Student: The target is a carboxypeptidase-like regulatory domain-containing protein from Streptomyces scopuliridis.

Target sequence: MSPAASPAGRSIVSAVHGYVRTSEGEPVSAAVVTPVTSDGRQLDRVESLAGGSYLLSAPATGSYLLAASTEGRDARPQAVVIGEAPLVHDLVLEQMRSDPVKRG

Starting nanobody, numbered sequentially along its chain: QVQLVESGGGLVQAGGSLRLSCAASGSISNFLHMGWYRQAPGKQRELVAAIPGGGITDYADSVKGRFTLSRDNAKNTVYLQMNSLKPEDTAVYYCNVYLRYLYWGQGTQVTVSS

Predicted structure:
Amino acid sequence: MSPAASPAGRSIVSAVHGYVRTSEGEPVSAAVVTPVTSDGRQLDRVESLAGGSYLLSAPATGSYLLAASTEGRDARPQAVVIGEAPLVHDLVLEQMRSDPVKRG
Amino acid sequence: QVQLVESGGGLVQAGGSLRLSCAASGSISNFLHMGWYRQAPGKQRELVAAIPGGGITDYADSVKGRFTLSRDNAKNTVYLQMNSLKPEDTAVYYCNVYLRYLYWGQGTQVTVSS
Repeated sequence: MSPAASPAGRSIVSAVHGYVRTSEGEPVSAAVVTPVTSDGRQLDRVESLAGGSYLLSAPATGSYLLAASTEGRDARPQAVVIGEAPLVHDLVLEQMRSDPVKRG
Repeated sequence: QVQLVESGGGLVQAGGSLRLSCAASGSISNFLHMGWYRQAPGKQRELVAAIPGGGITDYADSVKGRFTLSRDNAKNTVYLQMNSLKPEDTAVYYCNVYLRYLYWGQGTQVTVSS
């Protein structure tokens, strides 16, 4: 995300806002949210705040996968289409249940 | 279009306080998200304080209890009160607002000396 965005012009760069929570509804602090482009590139990640909120900007409109994780929990990657319209998208982390490999 | 103008940055000794302001040139009443990011040289930017539309103020763990975000709805202005400042708070601080589009301010430098 560029901090030097032009103050004089309208940007077509879109953002996604939402909350990261557990399946029980509890907010997840410092969850890492990673956008992945349709051709597989990982972009700069963001972290959720203490109350679970996050804001993620995309460099272009298009399809993205959102991955989210914290210690011992992750979300199944979710496809989103980030266009010109604002997008609100919550992420739900579940306990990791089926990882037969214990080393990272 | 909306322009955001940050002010209130500067040099302060560790343990000191600063109050940042972010004045918007137009209405931001329908915001989806607004907040403050910071970026130190050579580091990734991080969101430090935010207010989701319709929600309550949220903070990064690293600043919770020291920073307070507030609003003056009549003036379309958002504030960040920063207390108990530490050298690791040194960064350029950016205000942003998500309406239909994401708008950014120019940034204001905060430098905390030991």

Tutor: Every structure and outcome here is a computed prediction, with no binding measurements behind it.

Student: The first trial is L32Q+L102F. Binder L32, in CDR1, rests on target P86, while L102, in CDR3, grazes target M1, L55 and S57. What happens?

Tutor: The variant comes out far behind in the prediction, with no reliable binding pose. Glutamine may be too polar beside proline, or phenylalanine too bulky. The starting design remains the template.

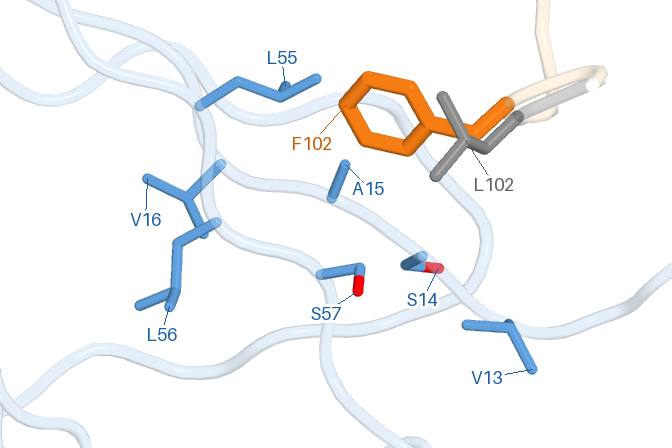
L102F overlaid on the template's pose near target A15, L55 and S57, with the old side chain gray, the new one orange and target residues blue. Throughout, dashed lines are the polar contacts of just the one model drawn; the text goes by what most predictions agree on, which may be fewer bonds.

Student: What about P52K+Y98F+Y101D+L102V? Binder P52, in CDR2, touches target Y19, and Y101 touches target R10. Binder Y98 lies against target A15, L55 and P86, hydrogen-bonding to the backbone of A15 and L87.

Tutor: The predicted effect is strongly negative, and the placement becomes uncertain. Phenylalanine lacks tyrosine's hydroxyl and two new charges arrive, but their effects cannot be separated.

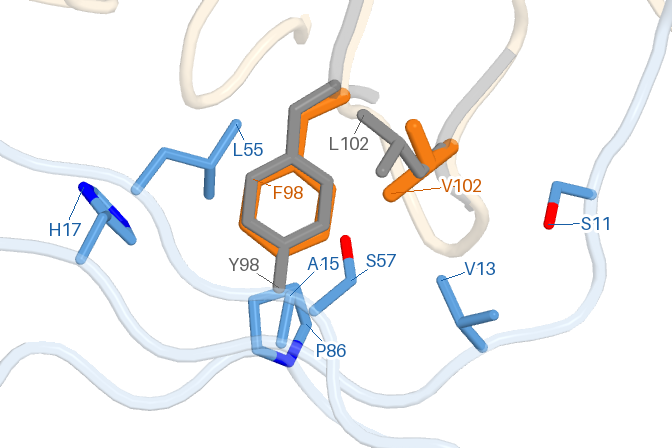
Y98F and L102V near target A15, L55 and P86.

Student: Then Y98F+L99E+Y101G+L102A? Binder L99 only brushes target P86, and the other three are as before.

Tutor: This is expected to be a much weaker binder, without a dependable pose. Trimming side chains and adding a charge may leave CDR3 too little nonpolar surface.

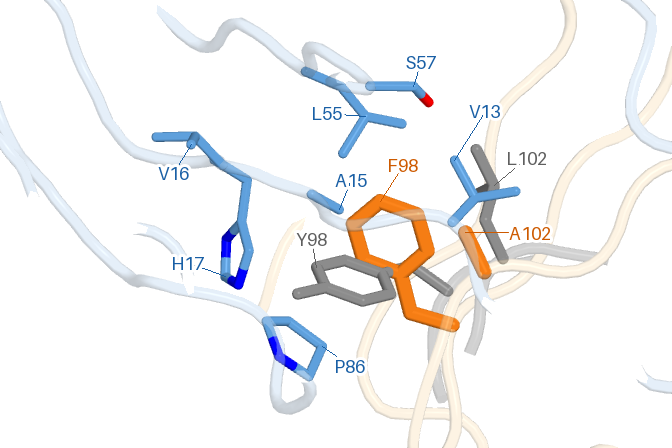
Y98F and L102A near target A15, H17 and L55.

Student: Next is P52L+D58N+Y59H+R100L. In CDR2, D58 lies against target L49 and G51, hydrogen-bonding to the backbone of A50 through S53 and to the S53 side chain. Binder Y59 pairs backbones with target A50, R100 skims target E84 and P86, and P52 meets target Y19.

Tutor: The modelled interface deteriorates sharply, leaving no trustworthy pose. D58N is a suspect: a carboxylate suits a loop offering several hydrogen-bond donors, and asparagine replaces one accepting oxygen with a donor.

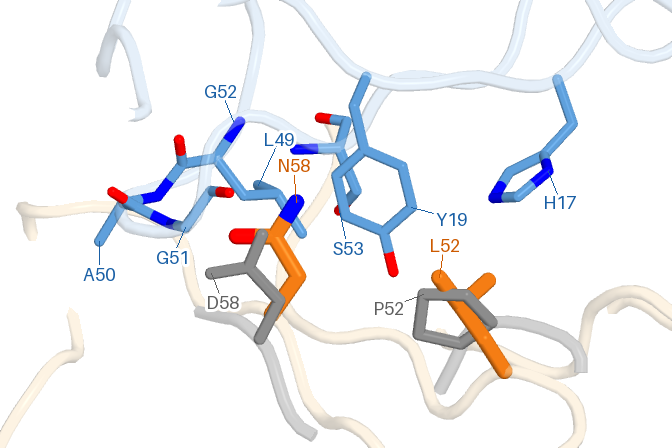
D58N and P52L overlaid on the template's pose near target Y19 and L49 through S53.

Student: And L32F+P52S, at the binder's contacts with target P86 and Y19, respectively?

Tutor: The pair is predicted to diminish binding greatly, and no clear pose emerges. Phenylalanine could crowd its site, while serine offers little nonpolar surface to the tyrosine ring.

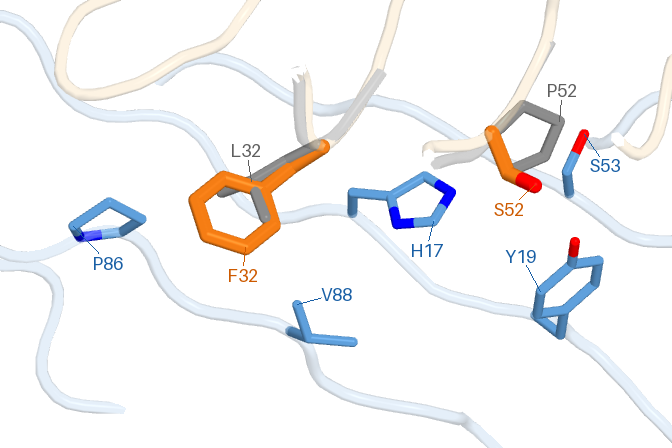
P52S and L32F overlaid on the template's pose near target Y19 and P86.

Student: How about L32I+Y103W? Binder L32 sits on target P86, and Y103, in CDR3, has no lasting contact.

Tutor: It comes out ahead in the prediction and becomes the template. Binder I32 keeps target P86 and adds H17, while W103 settles against target R10. Isoleucine's branching may fit better, and tryptophan offers arginine a broad face, so either could contribute.

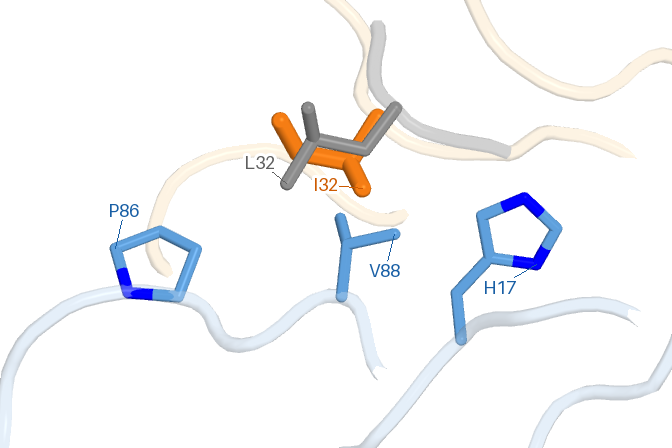
L32I near target H17, P86 and V88.

Student: Now P52L+G55D+R100D. Binder P52 contacts target Y19, G55 just brushes it, and R100 skims target E84 and P86.

Tutor: The predicted effect is neutral, so the template stays. Binder L52 touches target Y19 and S53, D55 has no steady partner, and D100 grazes target E84. Binder Y101 also picks up target R10, and L102 bonds to target S11 through the backbone. Why these additions bring no gain is unclear.

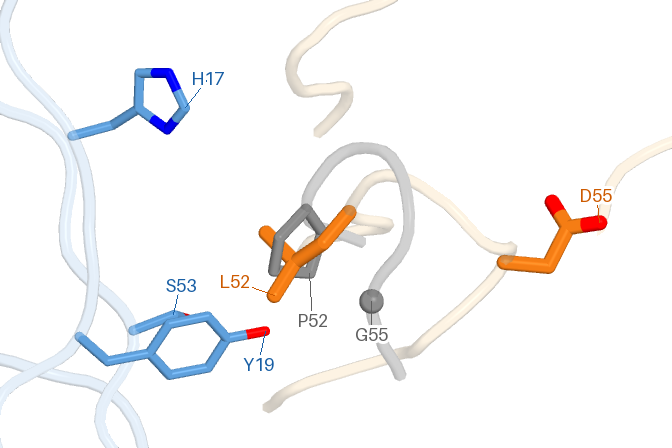
P52L and G55D near target H17, Y19 and S53.

Student: What of I32W+D58F+Y98I+W103E? Binder I32 touches target H17 and P86, D58 grips the target's A50 loop, Y98 contacts target A15, L55 and P86, and W103 meets target R10.

Tutor: It falls far behind in the prediction, with no convincing pose. Phenylalanine cannot make aspartate's hydrogen bonds, a plausible cause among several drastic mutations.

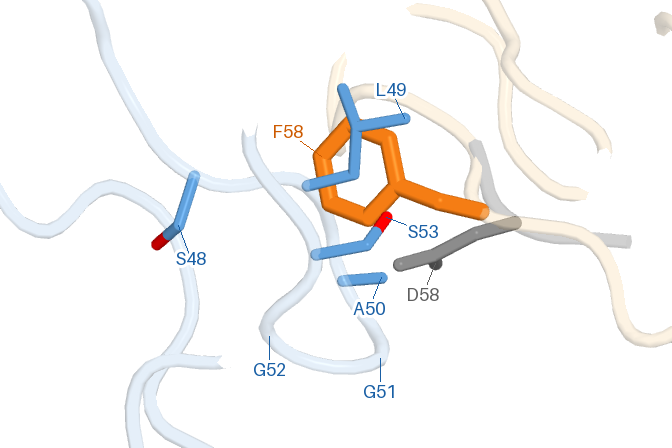
D58F overlaid on the template's pose near target S48 through S53.

Student: And I32L+P52Q+W103E, where the old side chains touch target H17 and P86, Y19, and R10, respectively?

Tutor: A much weaker binder is expected, and its placement is unresolved. Leucine at binder 32 supported a pose originally, so the other two are likelier causes. Glutamate could pair with arginine in principle, but it gives up tryptophan's flat surface.

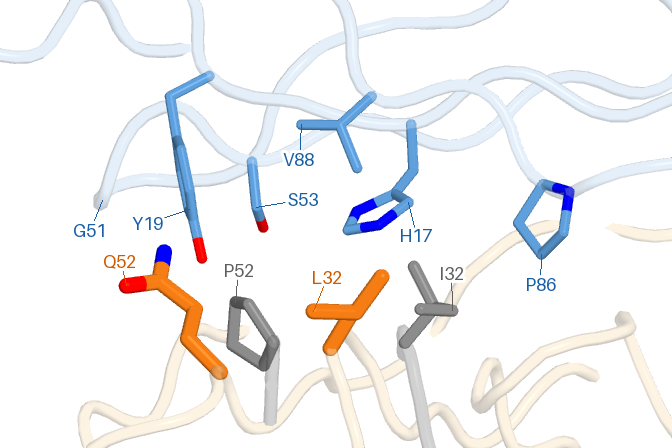
P52Q and I32L near target H17, Y19 and P86.

Student: Next, G53E+G55D+I56R+R100D. In CDR2, G53 has no steady contact, while G55 and I56 graze target Y19. Binder R100 skims target E84 and P86.

Tutor: The modelled interface improves, making this the template. Binder E53 lies against target Y19 and hydrogen-bonds to it, R56 grazes it, and neither new aspartate has a steady partner. Binder P52 gains target S53, and the Y101 and L102 contacts with target R10 and S11 appear again. G55D and R100D were in a neutral trial, which points tentatively to the mutations at binder 53 and 56.

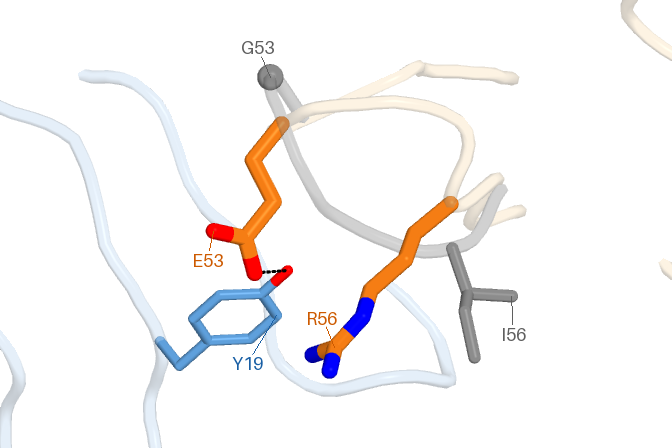
I56R and G53E near target Y19.

Student: What does P52L+Y101G do? Binder P52 now touches target Y19 and S53, and Y101 touches target R10.

Tutor: Predicted binding is about unchanged, and the template stands. Binder L52 keeps both partners, G101 has none, and Y98 regains target L55. Binder E53 loses target Y19, so neither that bond nor the ring at binder 101 seems essential.

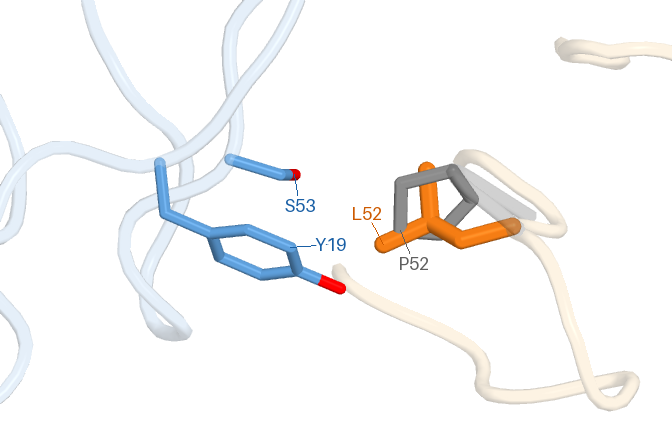
P52L near target Y19 and S53.

Student: And R56N+Y101G+W103Y? Binder R56 grazes target Y19, Y101 rests on target R10, and W103 covers target G9 and R10.

Tutor: It comes out level in the prediction, so the template is kept. Binder N56 has no steady contact, G101 brushes target R10 and S11, and Y103 still meets R10. Binder D100 gains a salt bridge and a backbone hydrogen bond with that arginine, perhaps offsetting lost packing, including that of binder L102 on target L55.

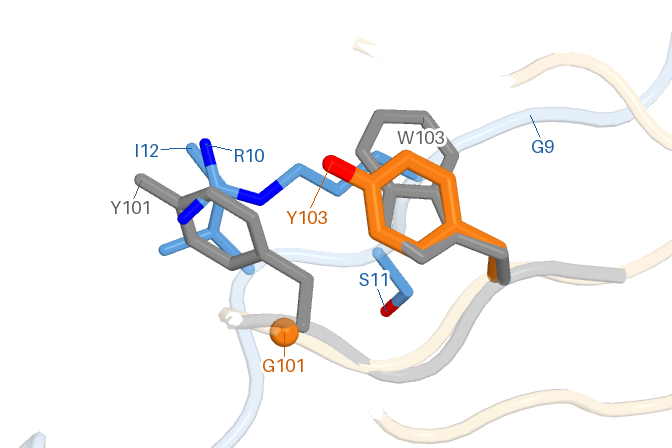
W103Y and Y101G near target G9, R10 and S11.

Student: Then E53K+Y59K+L102D? Binder E53 bonds to target Y19, and Y59 to the backbone of target A50. Binder L102 lies against target S11, A15 and L55, with a backbone bond to S11.

Tutor: The predicted effect is heavily negative, with no credible pose. Aspartate probably suits the nonpolar patch at target A15 and L55 poorly, though the lysines may also matter.

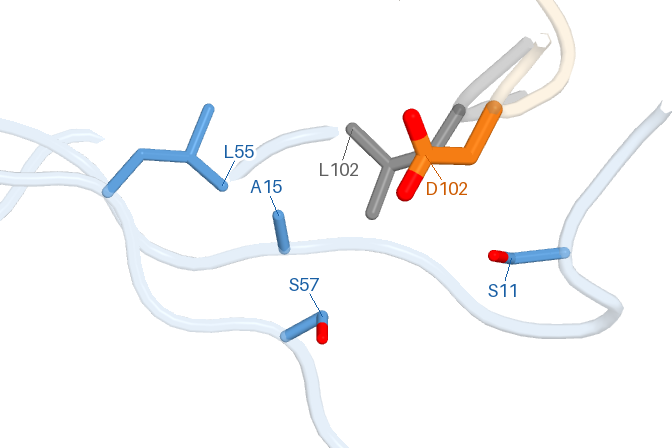
L102D overlaid on the template's pose near target S11, A15 and L55.

Student: What about E53A+R56I+Y59L+W103F? Binder E53 bonds to target Y19 and R56 grazes it, Y59 pairs with target A50, and W103 covers target G9 and R10.

Tutor: This is predicted to diminish binding greatly, although a pose survives. Binder L59 keeps the backbone bond, which needs no particular side chain. Binder A53, I56 and F103 have no steady contacts, and L102 loses its bond to target S11. Loosening both loops together may be the cost.

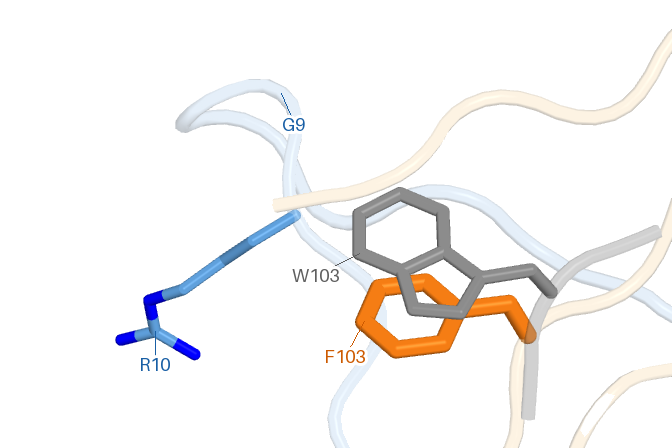
W103F near target G9 and R10.

Student: Now I32F+D58I+Y59F+Y101V. Binder I32 touches target H17 and P86, D58 and Y59 bond to the target's A50 loop, and Y101 meets target R10.

Tutor: The modelled interface deteriorates severely, and no pose is well supported. Isoleucine cannot reproduce the bonds of binder D58, and an aromatic ring at binder 32 may again be too large.

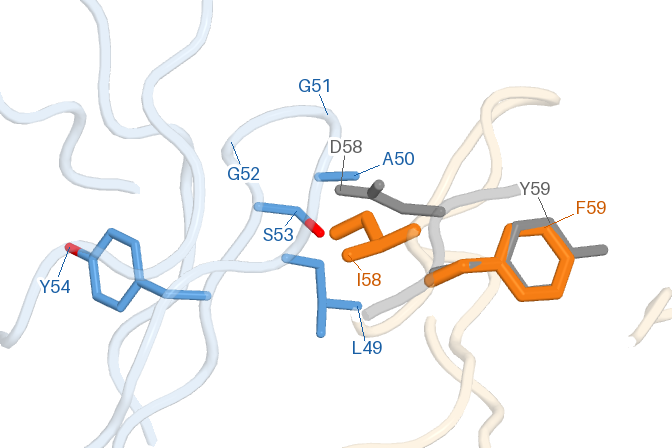
D58I and Y59F overlaid on the template's pose near target L49 through Y54.

Student: And M34I+P52L+Y98L? Binder M34, in CDR1, has no steady contact, and P52 touches target Y19 and S53. Binder Y98 lies against target A15, H17 and P86, bonding to the A15 backbone.

Tutor: This is expected to be a stronger binder and becomes the template. Binder L98 keeps target A15 and P86 without the hydrogen bond, so losing the hydroxyl need not explain the earlier Y98F results. Binder L52 keeps its partners, and I34 has none. Binder R56 now bonds to target Y19, while E53 stops packing there. P52L appeared in neutral trials, so a better fit at binder 98 or an indirect effect of I34 seems likelier.

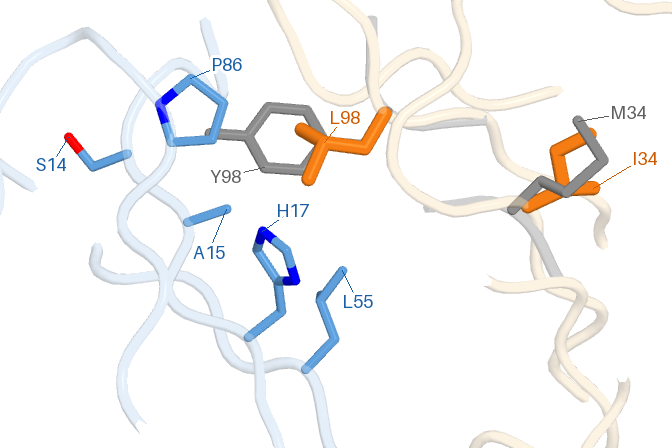
Y98L and M34I near target A15, H17 and P86.

Student: Which design is best overall?

Tutor: That last one, which comes out far ahead of the start in the prediction, with a confidently modelled interface. It carries L32I+M34I+P52L+G53E+G55D+I56R+Y98L+R100D+Y103W.

Final sequence: QVQLVESGGGLVQAGGSLRLSCAASGSISNFIHIGWYRQAPGKQRELVAAILEGDRTDYADSVKGRFTLSRDNAKNTVYLQMNSLKPEDTAVYYCNVLLDYLWWGQGTQVTVSS

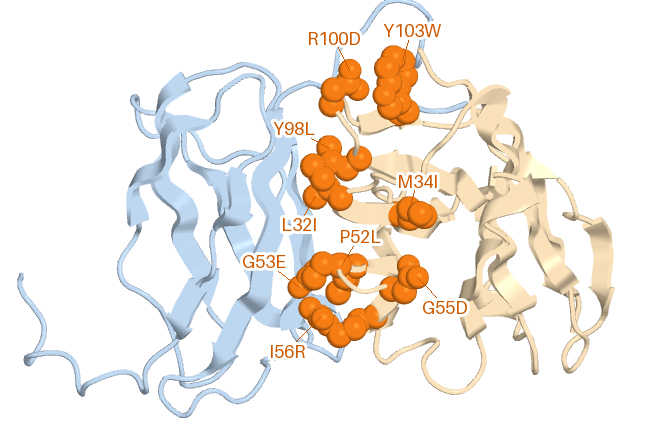
The final complex, with the target pale blue, the binder pale orange and side chains that differ from the start as orange spheres.

Student: So what does this target want from a binder?

Tutor: The predictions favor aspartate at binder 58, bonding to the target loop from A50 to S53, alongside the backbone bond from binder 59. Framework residues support this: binder L47 meets target L49, while Q44 and D61 bond to target D44 and S29.

They also favor medium-sized aliphatic side chains against target A15, H17, L55 and P86: isoleucine at binder 32 and leucine at 98 and 102, with binder H33 also resting on L55. Target Y19 suits proline or leucine at binder 52, plus a hydrogen-bonding partner at 53 or 56. Tryptophan or tyrosine at binder 103 can meet target R10, though the final design has no steady contact there.

The changes to avoid are replacing binder D58, aromatic or polar residues at 32, polar ones at 52, and substitutions at 102. Each appears only in variants predicted to be much weaker, but always with other mutations, so its individual cost remains an inference.